An aspartate sits in a short loop, just after a proline and an alanine, offering a charge to pair with beside a small nonpolar patch. This is our site on the large ribosomal subunit protein bL21 of Burkholderia mallei.

Here is the target: MYAVIKTGGKQYKVAVGEKLKVEQIPADIDAEITLDQVLAVGEGESIQFGTPLVSGASVKATVVSHGRHAKVTIFKMRRRKHYQKHGGHRQNYTELRIDAINA

And here is our starting antibody Fv: VH: EVQLLESGGGLVQPGGSLRLSCAASGFTFSKYHISWVRQAPGKGLEWVSSIGSSGNTAYYADSVKGRFTISRDNSKNTLYLQMNSLRAEDTAVYYCARLNHYITYNQVFEPVWGQGTTVTVSS VL: QAVLTQPASLSASPGASASLTCTLRSGLNVDFYYIYWYQQKPGSPPQYLLRYYYDAHKQQGSGVPSRFSGSKDASANAGILLISGLQSEDEADYYCMIITTEGYVFGGGTKLTVL

Modelled complex:
């Protein structure tokens, strides 16, 4: 069984026991959260789509950690080699563990 | 009104045992992590143990691992701390506390402390 | 090394401001934690004051005066409790707290004297 959820403006396909990094959620480590923007729920080849949300569906998760993504060095086109941006761009994330999918 | 009320403290000899209880009211007990925090005389606050909302996951400070057991009975809205092999350094006021919010990151909650129960471990 | 470090004592005059710090040890980043603050007066349990993650995600405790506020100093890796317009009743012990993967951690506490 899996669910497609939306959080932080992005969609994720999740199953129980998986970990994923999402847009930072201001929550304590070990907090239990409910993700209620469920777009689809699937089992095997069966899938239930929401219109736009699957009514009564939710996903429970636990906050595992917070962090920042690794720096990403941005390279410009080769003819502008001297215009190289250093320092990268970092986004804060929250790592979740999926505990349950309720449909 | 959210309330936490500890009981079961007392005087015990080293090596003895005590069981603390914390009665909860005014909130849905089964939705929250609950903790024990202690304070030795003249000292600061020390986290002792926490238990997850279902009672299936427990965490302990290193100073009490193997000696203390946290548990809960959600049907009775009660938290417990079984303290075995007590030592003089376990002498403290023991607080029951709701320190972590269970509910979705969108919901607002406040930490709540009980009044404490005193444990004295002395010959 | 202590996970959270608070100065043991701080003194300030009535009407002045006090800035209480809670410094996280090397290896922890203050930007990733709610910093909780508690006040404790002699003979009483701790009382929740506030928590701060950043300005859009903070909470003032019920009945806590607005002269209490939280912030962070990322360059010092520290949470800050600011108490403005100090009153004699603000004389108390103040504890910070964070929640880590290994459990809850309290600072050692700061005794604030208003004199």
């Amino acid at each position: 069984m899996y669910a497609v959820i939306k959080t932080g403006g992005k969609q994720y396909k999740v199953a129980v026991g998986e970990k994923l990094k999402v847009e930072q959620i201001p929550a304590d480590i070990d907090a239990e959260i409910t993700l209620d923007q469920v777009l689809a729920v699937g089992e095997g080849e069966s899938i239930q789509f929401g219109t736009p949300l699957v009514s009564g569906a939710s996903v429970k998760a636990t906050v595992v950690s917070h962090g920042r993504h690794a720096k990403v060095t941005i390279f410009k086109m080769r003819r502008r080699k001297h215009y190289q941006k250093h320092g990268g761009h970092r986004q804060n994330y929250t790592e979740l563990r999926i505990d349950a999918i309720n449909a | 009104e959210v309330q936490l009320l500890e009981s079961g403290g007392g005087l015990v000899q080293p090596g003895g045992s005590l069981r603390l209880s914390c009665a909860a009211s005014g909130f849905t007990f089964s939705k929250y992590h609950i903790s024990w925090v202690r304070q030795a005389p003249g000292k600061g606050l020390e986290w002792v143990s926490s238990i997850g909302s279902s009672g299936n996951t427990a965490y302990y400070a290193d100073s009490v691992k193997g000696r203390f057991t946290i548990s809960r009975d959600n049907s009775k809205n009660t938290l417990y701390l079984q303290m075995n092999s007590l030592r003089a350094e376990d002498t403290a006021v023991y607080y029951c506390a709701r320190l972590n919010h269970y509910i979705t990151y969108n919901q607002v909650f406040e930490p709540v402390w009980g009044q404490g129960t005193t444990v004295t471990v002395s010959s | 090394q202590a996970v959270l470090t608070q100065p043991a004592s701080l003194s300030a005059s009535p009407g002045a401001s006090a800035s209480l710090t809670c410094t996280l040890r090397s290896g922890l980043n203050v930007d990733f934690y709610y910093i909780y603050w508690y006040q404790q007066k002699p003979g009483s349990p701790p009382q929740y004051l506030l928590r701060y993650y950043y300005d859009a995600h903070k909470q003032q405790g019920s009945g806590v005066p607005s002269r209490f506020s939280g912030s962070k100093d990322a360059s010092a890796n520290a949470g800050i409790l600011l108490i403005s317009g100090l009153q004699s009743e603000d004389e108390a012990d103040y504890y910070c707290m964070i929640i880590t993967t290994e459990g809850y951690v309290f600072g050692g506490g700061t005794k604030l004297t208003v004199l």

Every structure and binding effect we discuss is computed, and none is measured. Numbering runs sequentially along each chain. Antibody residues are marked heavy or light, and unmarked residues are the target's.

Our aspartate is D28. At the start, the light chain covers its loop and reaches the strand from H66 to R68, while the heavy chain meets D30, E32, T34 and K60. Each mutant is built on the best design so far, the incumbent, and its mutations stay only if it takes over.

## Mutant 1

We begin with heavy G52S and light Y54S, each in its chain's second CDR, neither in steady contact with the target. Once they are introduced, the predicted interaction strengthens, and this becomes the incumbent. Neither serine makes steady contact, and heavy T104 loosens from T34, so the contacts leave the gain unexplained.

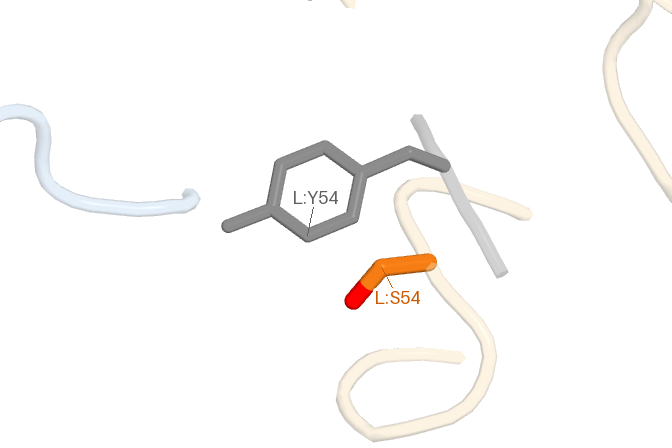
Light Y54S, old side chain gray and new orange; target residues, blue in close-ups, are too distant to appear here. Dashes in these pictures mark polar contacts in a single prediction; the discussion ignores those that don't recur across predictions.

## Mutant 2

Heavy H101N changes a CDR-H3 residue grazing D28 and A31; light H57I changes a CDR-L2 residue resting on P26. Together they are predicted to disfavor binding. No reliable pose emerges, so we cannot say which histidine is missed.

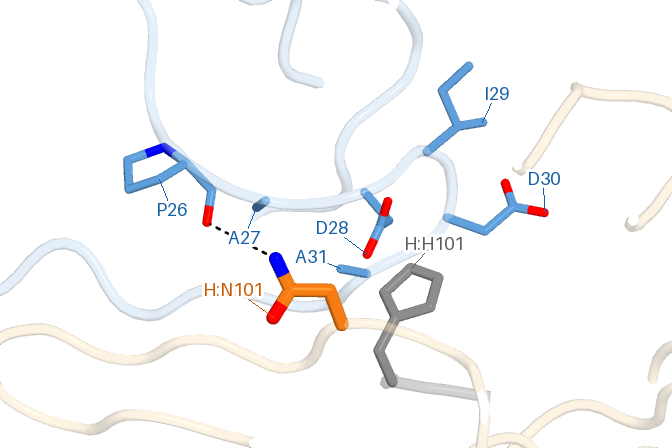
Heavy H101N beside target P26 through A31.

## Mutant 3

Next come light N29D, in CDR-L1 at the edge of R68, and light H57Y, over P26. Against the incumbent, predicted affinity stays near baseline. The aspartate forms a salt bridge with R68, and the tyrosine still covers P26. Perhaps the bridge only repays the cost of taking its charges out of water.

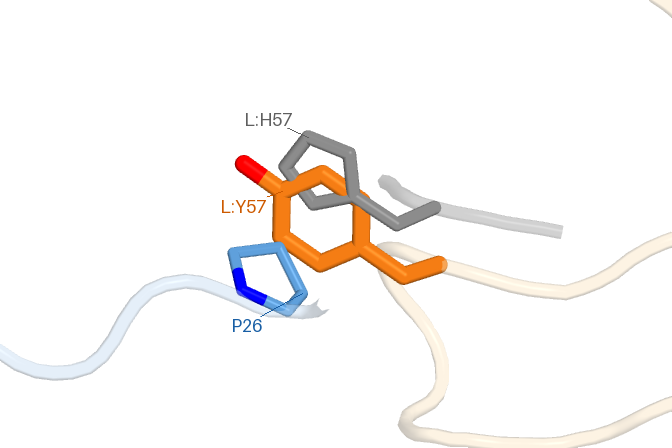
Light H57Y with target P26.

## Mutant 4

Heavy T104I alters a residue brushing E32 and T34, and light T101D a CDR-L3 residue lying against I29. This variant's modelled binding falls far below the incumbent's, with no dependable pose. A carboxylate beside nonpolar I29, near acidic D28 and D30, is a plausible culprit, though it is not tested alone.

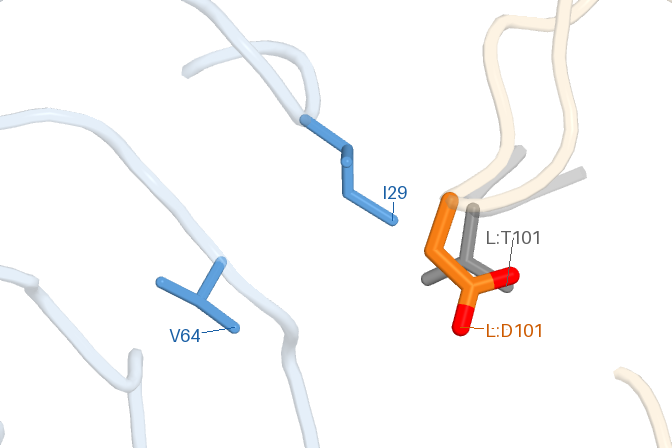
Light T101D with target I29 and V64.

## Mutant 5

Now take heavy H33K, light F32Q and light Y34I, all in first CDRs. The histidine skims D30, the phenylalanine covers H66, G67 and N92, and the tyrosine spans P26 to D28, hydrogen-bonding to the P26 backbone.

With all three introduced, the computed interaction persists about unaltered. The lysine pairs with D30 and the glutamine bonds to the G67 backbone, while the isoleucine gives up P26. Gains and losses may cancel.

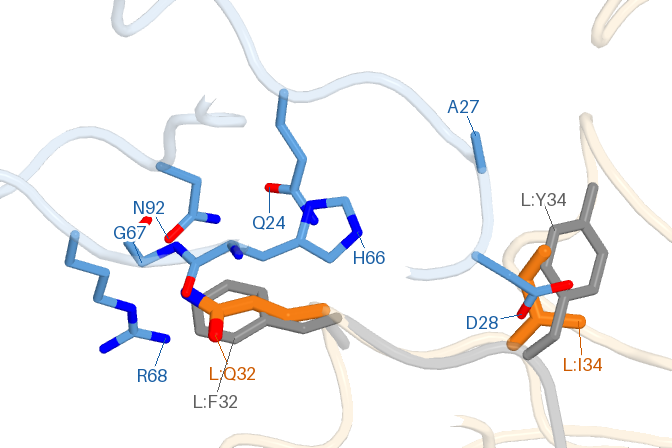
Light F32Q and light Y34I with target residues including A27, D28, H66 and G67.

## Mutant 6

Heavy T104D, at the fringe of E32 and T34, joins light H57Y over P26. The pair disfavors binding in the prediction. The aspartate hydrogen-bonds to T34 and the tyrosine keeps P26, but light D31 loses Q24 and light F32 loses N92. Added negative charge near E32 may be the trouble.

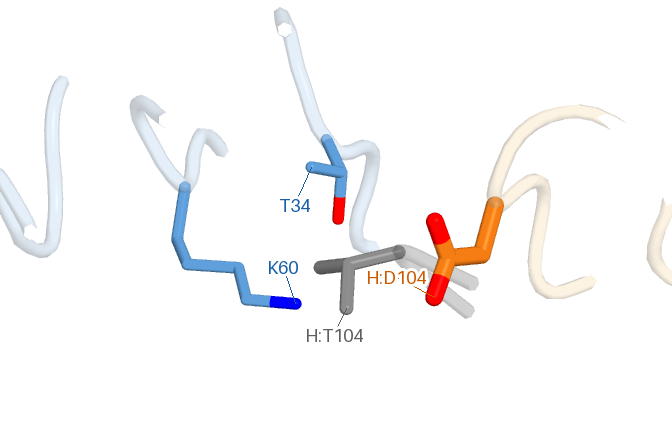
Heavy T104D with target T34 and K60, the old binder overlaid on the new pose.

## Mutant 7

Here light H57Y, over P26, comes with heavy Y105G, at a CDR-H3 position lacking steady contact. Relative to the incumbent, predicted affinity rises sharply, and both are carried forward.

The pose shifts. Light Y57 lies against Q24 and P26 and bonds to the Q24 backbone, while heavy H33 and heavy S53 bond to D30 and E32 respectively. The glycine makes no steady contact. Since earlier pairings of light H57Y brought no gain, a less bulky, more flexible CDR-H3 may be letting the antibody settle differently.

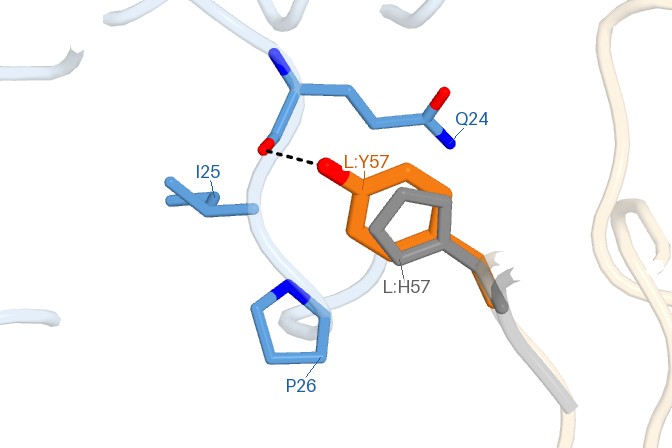
Light H57Y with target Q24, I25 and P26, the old binder overlaid on the new pose.

## Mutant 8

Heavy T104S trims a residue grazing T34; light Y53W enlarges a CDR-L2 ring against Q24 and H66. This variant's predicted binding parallels the incumbent's. Tryptophan adds P26, but the pose moves and those new bonds to D30 and E32 go, possibly an even trade.

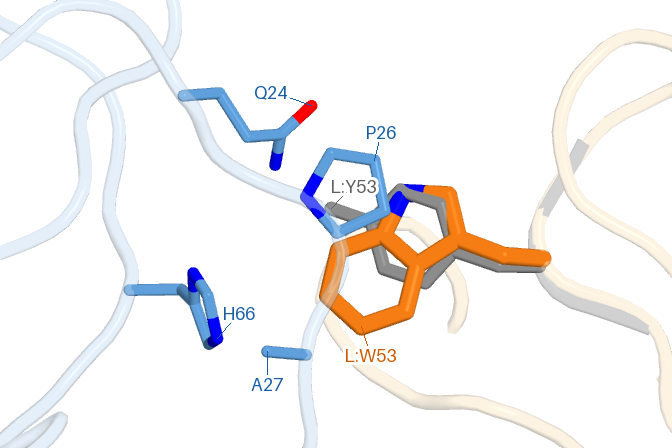
Light Y53W with target Q24, P26, A27 and H66, the old binder overlaid on the new pose.

## Mutant 9

Light Y53W, at Q24 and H66 again, accompanies light I99T, where CDR-L3 meets D28 and I29. Once both are in, the modelled interaction is essentially unchanged. Tryptophan gains P26, threonine lets go of I29, and a shift costs the same heavy-chain bonds, suggesting another trade.

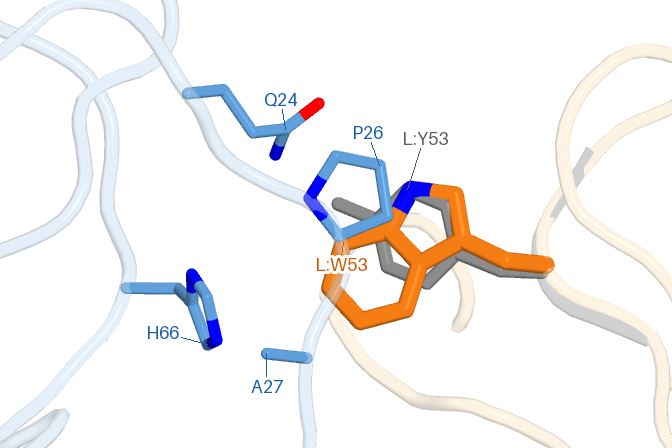
Light Y53W near target Q24, P26, A27 and H66, the old binder superimposed on the new pose.

## Mutant 10

Light Y53W and light I99V revisit those same contacts, alongside heavy P111L, at a CDR-H3 proline with no steady target contact. The three are predicted to favor binding, and we have a new incumbent.

In a shifted pose, tryptophan spans Q24, P26, A27 and H66. Valine keeps D28, which gains a hydrogen bond from heavy N100 and packing from heavy Y102. The leucine has no steady contact but might reshape CDR-H3; we cannot credit any single mutation.

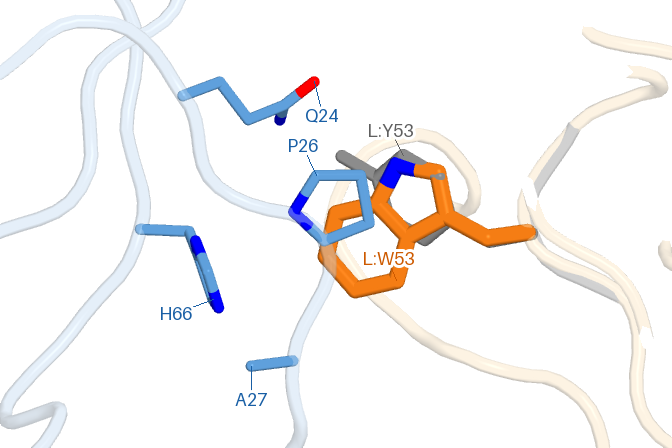
Light Y53W among target Q24, P26, A27 and H66, the old binder overlaid on the new pose.

## Mutant 11

Light N29D, just within reach of R68, comes with light V99I, against D28. Expected affinity holds at the incumbent's level. The R68 salt bridge forms and isoleucine keeps D28, but heavy N100 and heavy Y102 lose their hold on D28, perhaps offsetting the bridge.

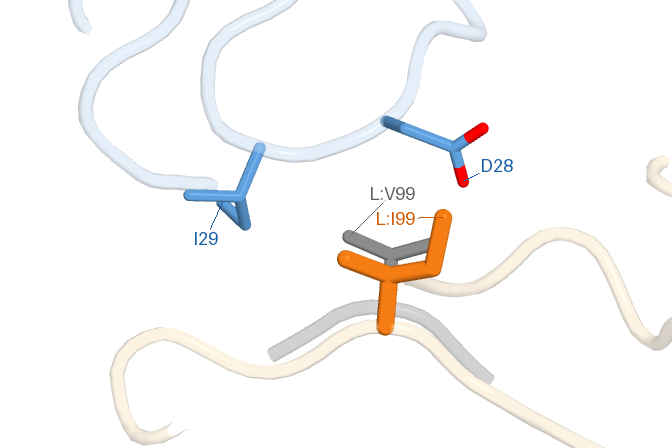
Light V99I with target D28 and I29.

## Mutant 12

Heavy H33K, heavy T104S and light N29D all change glancing contacts: the first with D30, the second with I25 to A27 and I33, the third with R68. The variant's computed binding roughly matches the incumbent's. Salt bridges form to D30 and R68, serine stays peripheral, and heavy Y102 loses packing. Extra charge pairs seem to buy little.

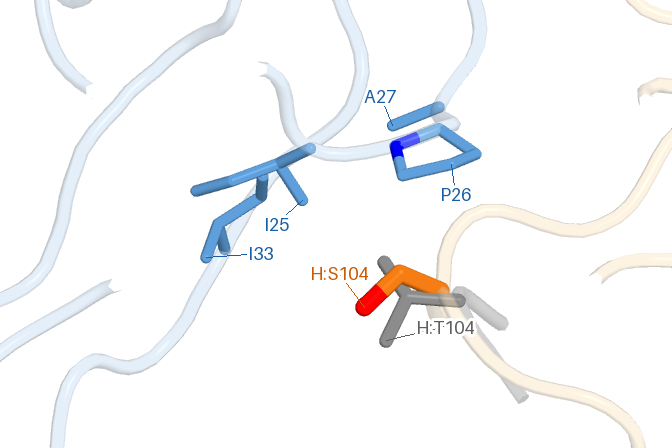
Heavy T104S with target I25, P26, A27 and I33.

## Mutant 13

Consider heavy N100P, heavy I103T and light V99T. The asparagine hydrogen-bonds to D28, the valine leans on it, and the isoleucine has no steady partner. With these introduced, the predicted interaction weakens.

Both threonines bond to D28, the heavy one through its backbone, but proline makes no steady contact and heavy Y59 loses D30. Proline may force a less suitable loop shape, despite the new bonds.

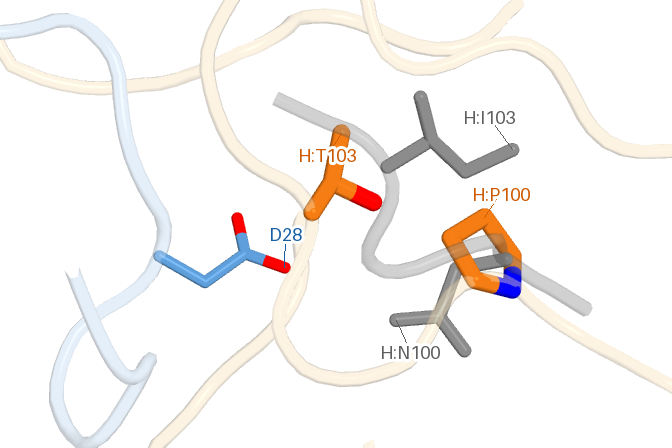
Heavy I103T and heavy N100P with target D28, the old binder overlaid on the new pose.

## Mutant 14

Light Y34E replaces the ring on P26 and A27, and light T101M the threonine on I29. They are predicted to disfavor binding strongly, and no trustworthy pose remains. Swapping aromatic packing for an acid near D28 could explain it, though methionine may contribute.

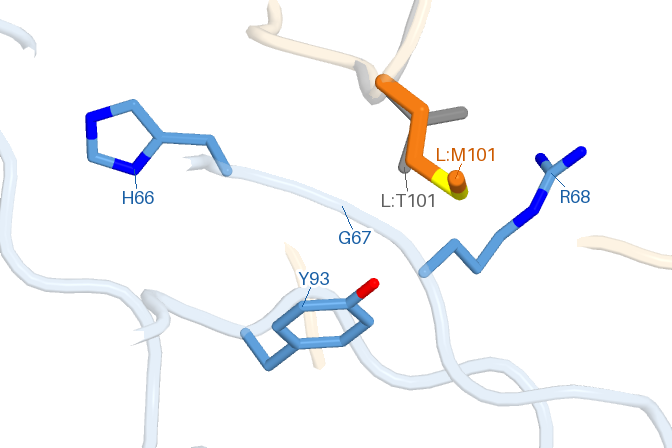
Light T101M with target H66, G67, R68 and Y93, the old binder overlaid on the new pose.

## Mutant 15

Heavy N56S, in CDR-H2 without steady contact, joins light N29D at the margin of R68. Taking the incumbent as baseline, modelled affinity hardly moves. Serine finds no partner, and the R68 bridge appears once more, again without apparent benefit.

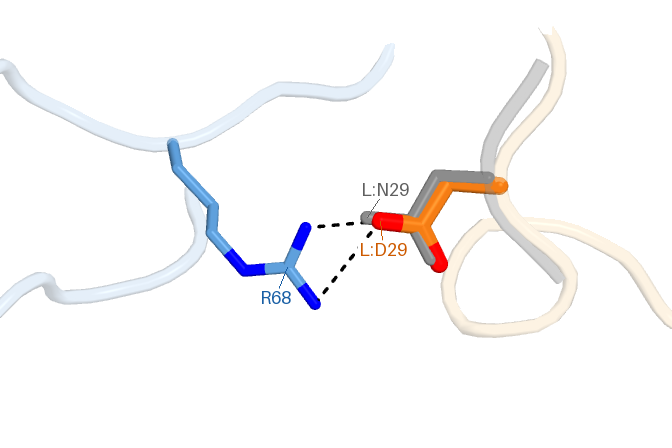
Light N29D with target R68.

## Mutant 16

Heavy Y102P removes a ring lying on D28, D30 and A31; light W53Y shrinks the one on Q24, P26, A27 and H66. This variant underperforms the incumbent in predicted binding. Proline retains only A31, tyrosine keeps P26 and bonds to Q24, and light D31 loses its salt bridge to R68. Reduced aromatic coverage is a likely cause.

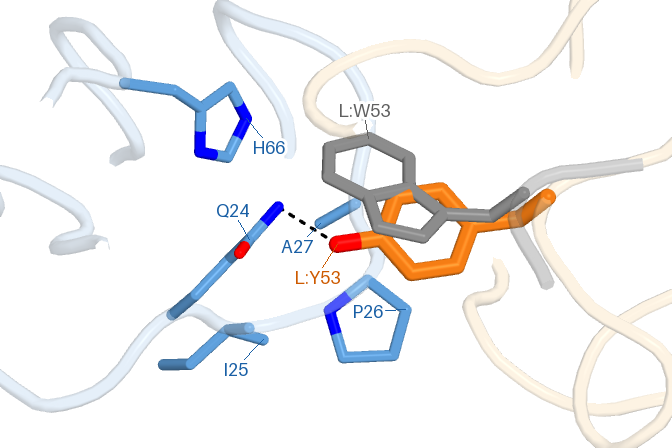
Light W53Y with target Q24 through A27 and H66.

## Mutant 17

We turn to heavy G105S, with no steady contact beforehand, and light T101R, against I29. After both are introduced, the computed interaction stays much the same. Serine remains unengaged, while arginine exchanges I29 for a hydrogen bond to the V64 backbone, which may compensate.

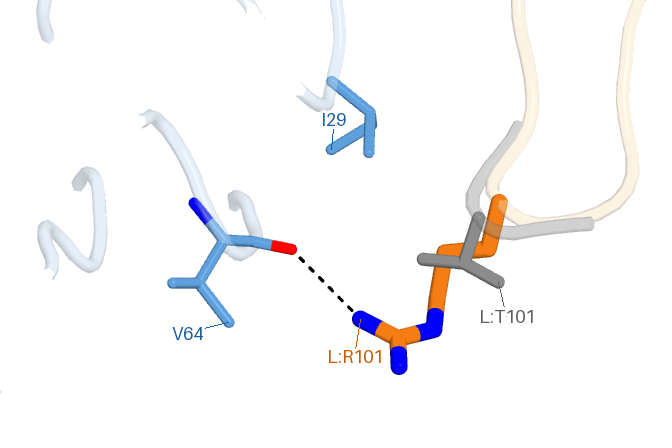
Light T101R with target I29 and V64.

## Mutant 18

Light V99I changes a contact with D28, and light E102D a CDR-L3 residue with no steady partner. Their predicted influence on binding is neutral. Isoleucine keeps D28 and the new aspartate stays unengaged. Light R51 gains a salt bridge to D28 as heavy N100 loses its bond, so one partner may substitute for another.

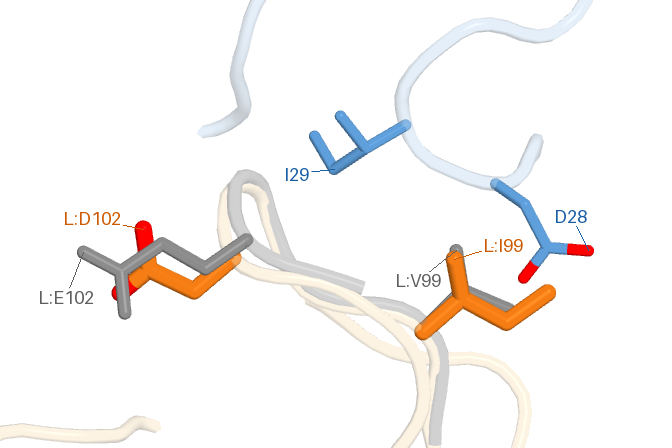
Light V99I and light E102D with target D28 and I29.

## Mutant 19

Heavy N100A removes a hydrogen-bond donor to D28, light V99I enlarges a residue against it, and heavy T104S trims one skimming I25 to A27 and I33. Compared with the incumbent, predicted affinity remains level. Alanine and serine make only faint contact, while isoleucine keeps D28 and light Y34 moves onto it. The asparagine's bond appears dispensable here.

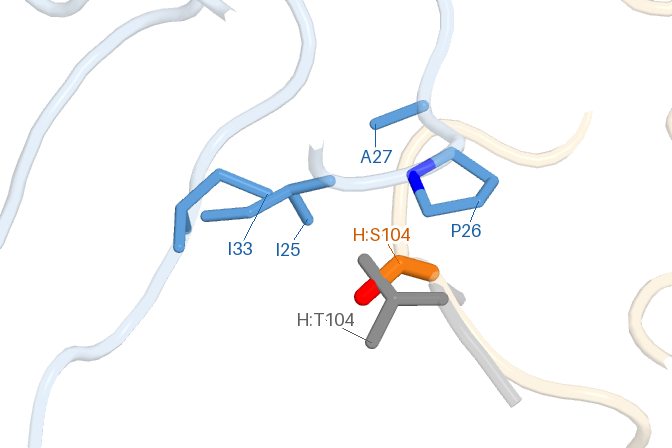
Heavy T104S beside target I25, P26, A27 and I33.

## What this target wants

Our overall best is mutant 10, predicted to bind far better than the start. It carries heavy G52S, heavy Y105G and heavy P111L, with light Y53W, light Y54S, light H57Y and light I99V.

Here is its sequence: VH: EVQLLESGGGLVQPGGSLRLSCAASGFTFSKYHISWVRQAPGKGLEWVSSISSSGNTAYYADSVKGRFTISRDNSKNTLYLQMNSLRAEDTAVYYCARLNHYITGNQVFELVWGQGTTVTVSS VL: QAVLTQPASLSASPGASASLTCTLRSGLNVDFYYIYWYQQKPGSPPQYLLRYWSDAYKQQGSGVPSRFSGSKDASANAGILLISGLQSEDEADYYCMIVTTEGYVFGGGTKLTVL

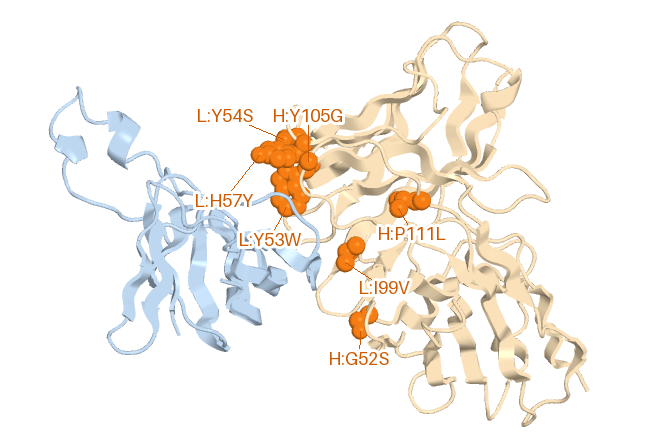
The whole final complex, target pale blue and binder pale orange, with side chains changed from the start as orange spheres.

The predictions favor aromatic cover around P26 and A27, from light W53, light Y57 and light Y34, with heavy Y102 over D28, D30 and A31. Light F32 covers H66 to R68 and N92, although glutamine there is tolerated together with isoleucine at light 34.

They also favor hydrogen-bond donors for the target's acids: light Y36 and the replaceable heavy N100 at D28, and heavy Y59 at D30. Valine or isoleucine suits light 99, threonine or arginine suits light 101, and light D31 pairs with R68. Heavy 105 appears best kept small.

Additional salt bridges at the rim bring no predicted gain. Since mutations always arrive in groups, our cautions are inferences, but the predictions lean away from acids at light 34, light 101 and heavy 104, and from prolines at heavy 100 and heavy 102.